# Edits to a minibinder against dTDP-4-dehydrorhamnose reductase

The surface that this binder covers on dTDP-4-dehydrorhamnose reductase runs from a largely hydrophobic patch, along an exposed strand edge, to a region where a long loop meets the ends of two helices. The 69-residue minibinder lays its N-terminal loop over the patch and strand, and covers the rest with its first two helices and the loop between them. All structures and outcomes here are computed predictions of the interface, and none has been tested by experiment.

Target sequence: MVKCLVLQAEHCLNLALRDTAAQRSDIAYVSAPEAVDVEVLASIKPEVVIVPPLADPGRCEPAVVYAHANRVEALLEACQTLRIPLVWCVSDAVYEDGAEGPIDEAVVPRPRDTAMRRLVAVGEGVRRYPQHLILRLGPLFGSEGDDAWLSDLVTALMHGETVRAPQDLVLCPTSVTAVARALTGMLLQLASGAGAWGTYHLCGTEPVSVFTFCSVVRTQLETRLEGVGVSMTLGELQALNQHHDTPLRRVLDCRRLLDVFGIHQKSWRVELGLMLDAWCQQNFPDREEADNGSPGTSRGETARA

Starting design: GYFEVKPATEEQKLKYAYNMAKMYYYFTKGKISTEFFISFVSKVLKRSGLTLEDLIKAFETVEEELKKE

In silico complex, binder last:
């Protein structure tokens, strides 16, 4: 049993990790208390500590970014003292300016934002600890929890709010469920002695503008609501230009994860569909069963706690 | 985040009220889980600036429309 301590109990990745392990006997995720120091770690005795990403740190208040960075730095010291492996998930926003082509792990992030520079500096400290894993992630989407921008988008659309999204920011939407499964697989291999600590990139397979992602979500949400007999007037989408003459592209190269762990990227379109199916089953359960006839005939994915 | 939500206009507030009334109707028909309905209503009230009068009008409109179906 790999016992993992995961910070930020309400973070979408924390929820997804616990859900992924709900039916497993080889790994378990336990949410950390608000404050984690050497004494807390010595009491819990986790085999690994996991820190979820701060979503979109370039748009956070600097104080929030500094507090996150300082928390990770203190946690690193405690993990080093107790010889506990540390996993830090990091937003790809640290590659502030993007690049023409996919960005691999050898590219050093060099943001201009001072608070993001602090995150990068802490990350270099983490990389000097042999039992570390830095997982740099494309923008996470999830239907539950904090920093789950799909949940916020679905809420806004169902409320009928007008959503403005940039057409000039191209990125790879990344399913929080896919990340939870990938990280679980990595941790089980590392626990079996794989010796593959280090830095890895993970994102969904298809680069798209933020506007295009929102448009796909709106269409897929509308279709599923109609399928369960719920007629809603969804919010409208408007293009938002962020003053770029050329679209900013932030696309991670994920070949190292495949080469070292045998873990493939997932299609965000497929993952979105699966996530919305589960979301609908959770929130509109009776329609689908009644329309399908026989009980137990249709088994979607089950989100297990 | 990655997107922005525009501040509510008066037209937007009517849309919020209409959607809430539809959600309530579907909730009374057993199509929506209690937990989701409460979460949805809570978020709409926080964001919308709706008055009781707005809600009453929307509920009456939605009930008449959905009864014709």
């Amino acid at each position: 049993m790999v016992k993992c301590l995961v910070l930020q109990a309400e973070h979408c990745l924390n929820l997804a990790l616990r859900d992924t392990a709900a039916q497993r006997s080889d790994i378990a995720y336990v949410s950390a208390p608000e404050a984690v120091d050497v004494e807390v770690l010595a009491s819990i005795k986790p085999e690994v500590v996991i820190v979820p990403p701060l979503a979109d740190p370039g748009r956070c208040e600097p104080a929030v970014v500094y507090a996150h960075a300082n928390r990770v730095e203190a946690l690193l010291e405690a993990c080093q003292t107790l010889r506990i492996p540390l996993v830090w998930c990091v937003s790809d926003a640290v590659y502030e300016d993007g690049a023409e082509g996919p960005i691999d792990e050898a590219v050093v992030p060099r943001p201009r934002d001072t608070a993001m520079r602090r995150l990068v500096a802490v990350g270099e400290g983490v990389r000097r600890y042999p039992q570390h894993l830095i997982l740099r992630l494309g923008p996470l989407f999830g239907s539950e929890g904090d920093d789950a921008w799909l949940s916020d988008l679905v809420t806004a659309l169902m409320h009928g709010e007008t959503v403005r999204a940039p057409q000039d920011l191209v990125l790879c939407p990344t399913s929080v469920t896919a990340v939870a499964r990938a990280l679980t697989g990595m941790l089980l291999q590392l626990a079996s002695g794989a010796g593959a600590w280090g830095t890895y990139h993970l994102c969904g397979t298809e680069p798209v503008s933020v506007f295009t992602f929102c448009s796909v979500v709106r269409t897929q949400l509308e279709t599923r609501l109609e399928g369960v007999g719920v007629s809603m007037t969804l919010g409208e989408l408007q293009a938002l230009n962020q003053h770029h003459d050329t679209p900013l592209r932030r696309v991670l190269d994920c070949r190292r994860l495949l080469d070292v762990f045998g873990i493939h990227q997932k299609s965000w379109r497929v993952e979105l569909g699966l996530m919305l199916d589960a979301w609908c089953q959770q929130n509109f359960p009776d329609r689908e069963e009644a329309d399908n006839g026989s009980p137990g005939t249709s088994r979607g994915e089950t989100a297990r706690a | 985040g990655y997107f922005e939500v525009k501040p509510a206009t008066e037209e937007q507030k009517l849309k919020y009220a209409y959607n809430m009334a539809k959600m309530y109707y579907y909730f009374t028909k057993g199509k929506i889980s209690t937990e989701f309905f409460i979460s949805f209503v809570s978020k709409v009230l926080k964001r919308s600036g709706l008055t009781l009068e707005d809600l009453i009008k929307a509920f009456e409109t939605v009930e008449e429309e959905l009864k014709k179906e």

Each trial edits the working design, meaning the best binder so far, and is compared with it.

## Trial 1: Y2→M, F3→K and K31→L

Binder Y2 and F3 share the patch around target W149, with F3 also reaching L153 and V163. Binder K31 hydrogen-bonds to the backbone of target G229. Given these edits, the binder is expected to bind far worse. No reliable placement emerges, and the edits are dropped. Putting a charge on the hydrophobic patch is a plausible cause, although the three effects cannot be separated.

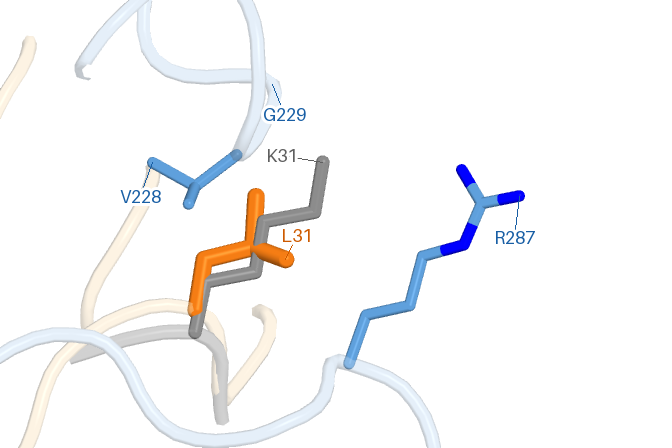
K31→L is shown with the old side chain in gray, the new one in orange, and target V228, G229 and R287 in blue. Here and below, any dashes link polar atoms that lie close in one sampled model; the text follows the consensus of the predictions, so the two can differ.

## Trial 2: V5→P

Binder V5, in the N-terminal loop, rests against target E161. Compared with the working design, V5→P is predicted to preserve affinity. Proline makes no lasting contact, and the neighboring backbone hydrogen bond to target T162 disappears. A new contact between binder M23 and target M158 may compensate. Valine stays.

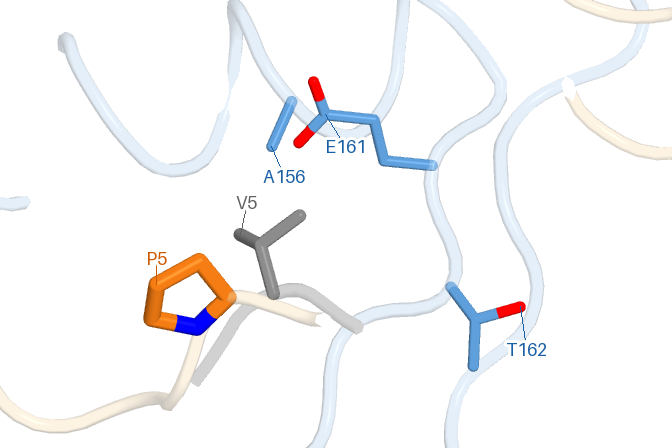
V5→P is shown beside target A156, E161 and T162.

## Trial 3: K6→A

Binder K6 pairs its backbone with target T162 and lies against T162 and R164. All told, the K6→A variant is modelled as binding more strongly, and it becomes the working design. Alanine keeps these contacts. Elsewhere, binder F40 gains a backbone hydrogen bond to target H159, and binder E4 loses its salt bridge to target R164. Removing a positive charge beside that arginine may help, but the contacts do not settle the reason.

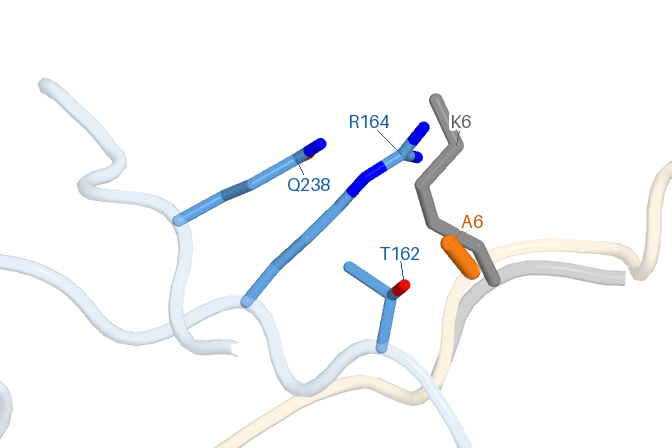
K6→A is shown beside target T162, R164 and Q238.

## Trial 4: A6→Y, Y26→T and G30→Y

Binder A6 lies along the target strand. Y26, in the first helix, contacts target V230 and hydrogen-bonds to the S231 backbone, while binder loop residue G30 grazes target P285. With these edits, predicted binding is much weaker, so they are discarded. The variant has no dependable bound arrangement. Crowding by the new tyrosines or the shorter reach of threonine could be responsible.

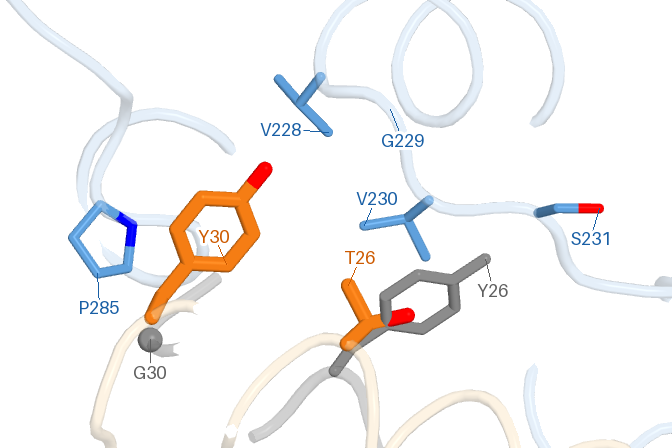
Y26→T and G30→Y are overlaid on the earlier design's pose, near target V230, S231 and P285.

## Trial 5: F36→Q

Binder F36, in the second helix, nestles among target M158, W279, N283 and F284. Relative to the working design, F36→Q is predicted to reduce affinity sharply. Glutamine retains only N283, and binder S33 loses its backbone pairing with that residue. This isolated edit suggests that the mostly nonpolar site needs a large hydrophobic face, which an amide cannot supply. Phenylalanine stays.

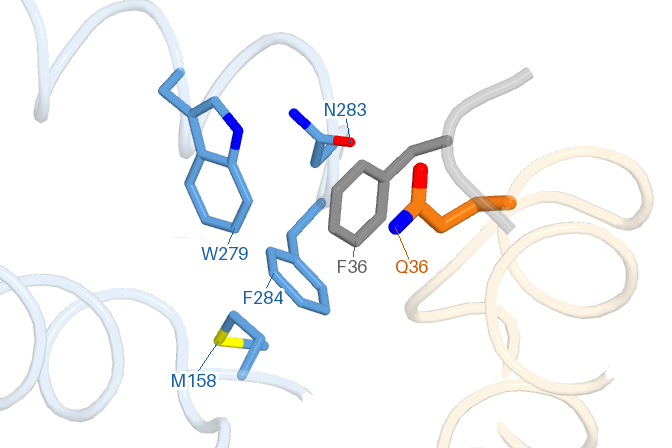
F36→Q is shown among target M158, W279, N283 and F284.

## Trial 6: F3→P, I32→V and F36→H

Binder F3 covers the patch at target W149, while loop residue I32 and helical F36 both touch target F284. Overall, this variant is computed to bind far more weakly and is rejected. It cannot be placed on the target with confidence. Losing phenylalanines at two hydrophobic sites is a likely explanation, though no single edit can be blamed.

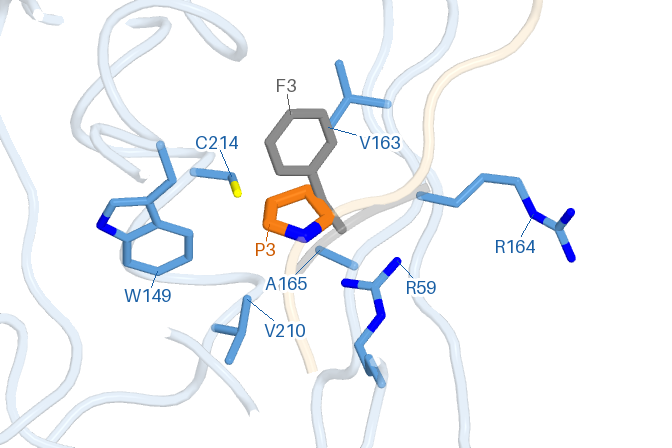
F3→P is shown with target residues including W149, V163 and A165.

## Trial 7: K15→H

Binder K15, in the first helix, touches target G160 and T233. If the binder is given K15→H, it is expected to bind about as well as before. Histidine keeps only the T233 contact, which suggests that touching G160 adds little in this design. Lysine is retained.

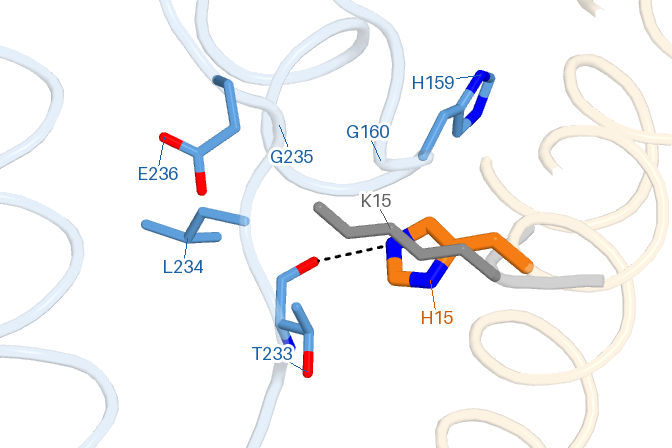
K15→H is shown near target G160, T233 and E236.

## Trial 8: V44→I

Binder V44, in the second helix, leans on target H159. Against the working design, V44→I is predicted to leave affinity essentially unchanged. Isoleucine meets the same histidine, so its extra carbon apparently finds nothing useful to fill. The edit is not kept.

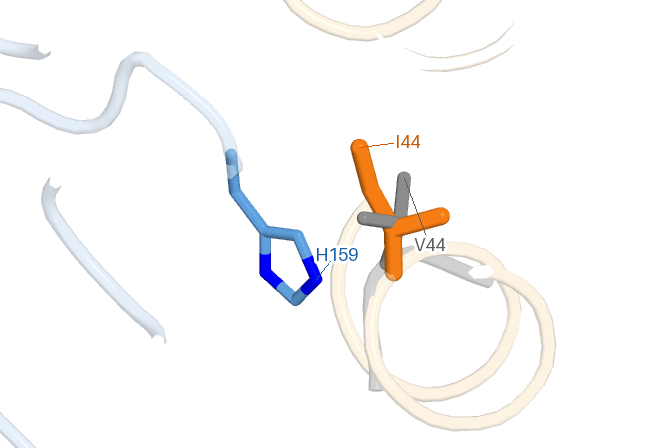
V44→I is shown beside target H159.

## Trial 9: E4→Q

Binder E4 pairs its backbone with target R164 and contacts R164 and L240. On balance, the E4→Q variant is modelled as binding no differently. Glutamine preserves the pairing and the L240 contact. The salt bridge is already absent from the working design, which may explain why the charge is dispensable. Glutamate remains.

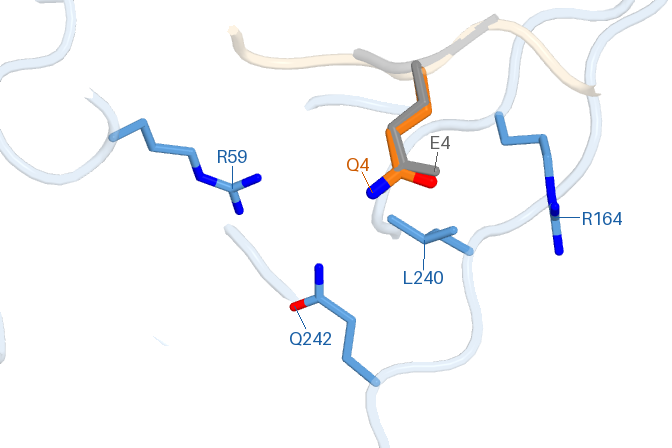
E4→Q is shown near target R59, R164 and L240.

## Trial 10: K31→N

Binder K31 reaches from the loop between the first two helices to hydrogen-bond with the backbone of target G229. With K31→N, the binder is expected to bind worse. Asparagine loses that bond and only brushes target N283, F284 and P285, probably because it is too short to span the gap. Lysine stays.

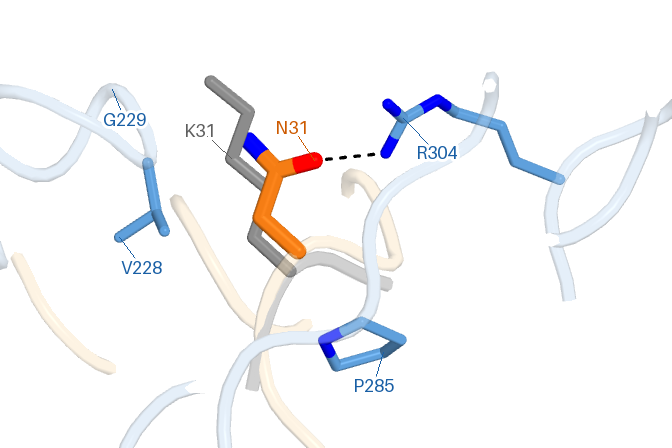
K31→N is shown near target V228, G229 and P285.

## Trial 11: F59→I

Binder F59 sits in the third helix and has no persistent contact with the target. Compared with the working design, F59→I is predicted to enhance affinity, and it is carried forward. Isoleucine also stays off the interface, but binder K22 and M23 gain contacts with target M232 and M158, respectively, while binder F40 loses its hydrogen bond. The effect is presumably indirect, perhaps through the way the binder's helices fit together.

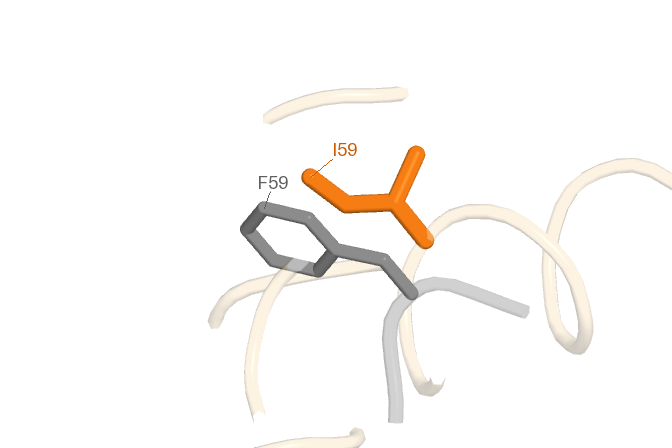
F59→I is shown with no target residue close enough to draw.

## Trial 12: Q12→L, Y16→M and I32→V

In the binder's first helix, Q12 hydrogen-bonds to target T162, and Y16 spans target H159, G160 and E161. Binder I32 touches target F284. Taken together, the edits give stronger predicted binding, and all three enter the working design.

Leucine only skims the target, methionine keeps H159 and E161, and valine keeps F284. Binder K15 gains a salt bridge to target E236 and binder M23 reaches F284, while M23 and F36 both lose target M158. A small resettling of the interface may underlie the gain, but the credit belongs to the set.

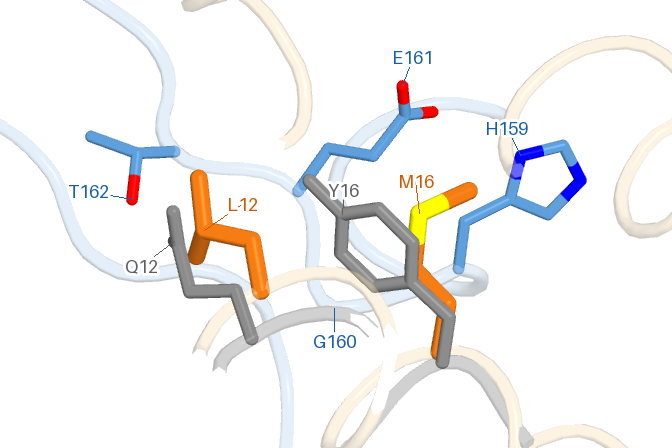
Y16→M and Q12→L are shown beside target H159, G160, E161 and T162.

## Trial 13: Y26→K, F36→R and F40→H

Binder Y26 lies on target V230 and S231, F36 on target W279, N283 and F284, and F40 on target M158, H159 and M232. If the binder receives these edits, it is predicted to bind far worse. None of the new side chains holds a contact, and the binder shifts position. Charged or polar groups probably suit these largely nonpolar surfaces poorly, in line with F36→Q. The edits are dropped.

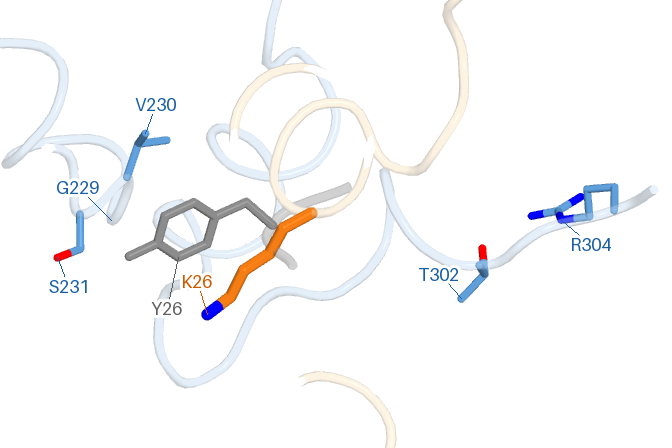
Y26→K is shown near target G229, V230 and S231.

## Trial 14: G1→S

Binder G1 hydrogen-bonds through its backbone to target R59. Relative to the working design, G1→S is predicted to maintain affinity. Serine makes only glancing contact with target D56 and R59, while binder Y2 gains target V210. These changes may cancel, or the chain end may matter little. Glycine is kept.

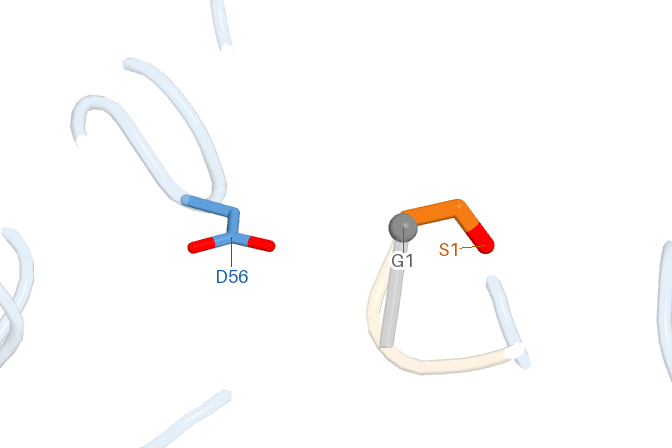
G1→S is shown beside target D56.

## Trial 15: V5→P

Binder V5 still rests against target E161. All told, the V5→P variant of this working design is computed to bind more weakly, and it is not adopted. Proline scarcely reaches target E161 and T162, and binder K15 loses its links to target T233, L234 and E236. The same edit is neutral in trial 2, before the E236 salt bridge forms, so the cost of a stiffer loop may depend on which contacts are there to disturb.

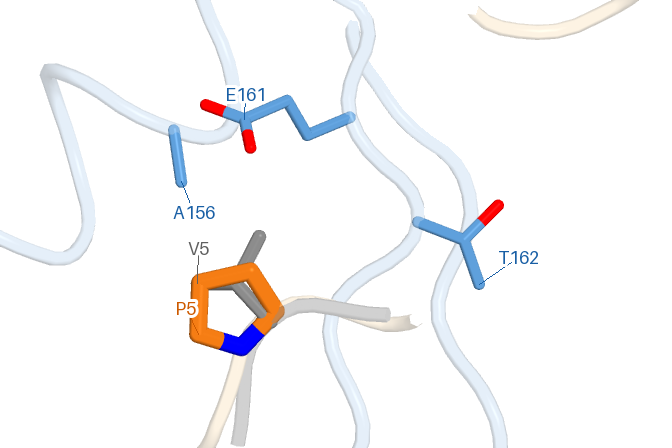
V5→P is shown with target A156, E161 and T162.

## The final design

The best design overall is the one from trial 12. It carries K6→A, Q12→L, Y16→M, I32→V and F59→I, has a confidently modelled interface, and is predicted to bind far better than the start.

Final sequence: GYFEVAPATEELKLKMAYNMAKMYYYFTKGKVSTEFFISFVSKVLKRSGLTLEDLIKAIETVEEELKKE

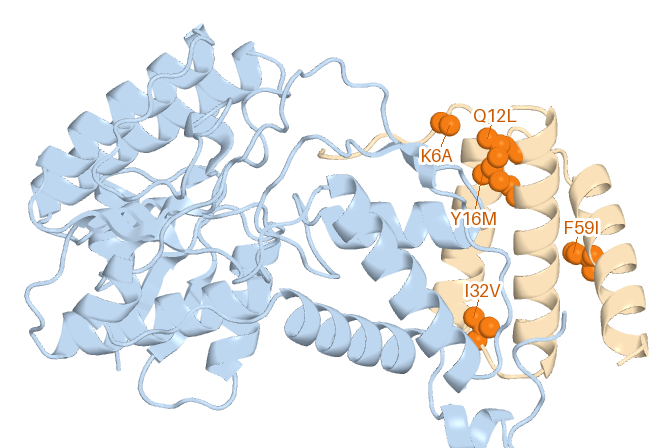
The final complex is shown with the target in pale blue, the binder in pale orange, and side chains that differ from the start as orange spheres.

## What this target wants from a binder

The predictions favor large aromatic side chains on the target's hydrophobic sites. The clearest case is binder F36 against target W279 and F284. Binder Y2 and F3 at target W149, Y26 at target V230, and F40 at target M158 and M232 appear to play similar roles, although they are tested only in combined edits.

Polar contacts largely engage the target's backbone. Binder positions 4 and 6 pair with the strand through their own main chain and need no charge, with alanine preferred to lysine at 6. The long lysine at binder position 31 reaches target G229, and the one at 15 forms a salt bridge to target E236 in the final model. Away from the interface, isoleucine is preferred to phenylalanine at binder position 59.

The predictions argue against polar or charged replacements for the aromatic anchors, against shortening binder K31 to asparagine, and against proline at binder position 5, which is neutral at best.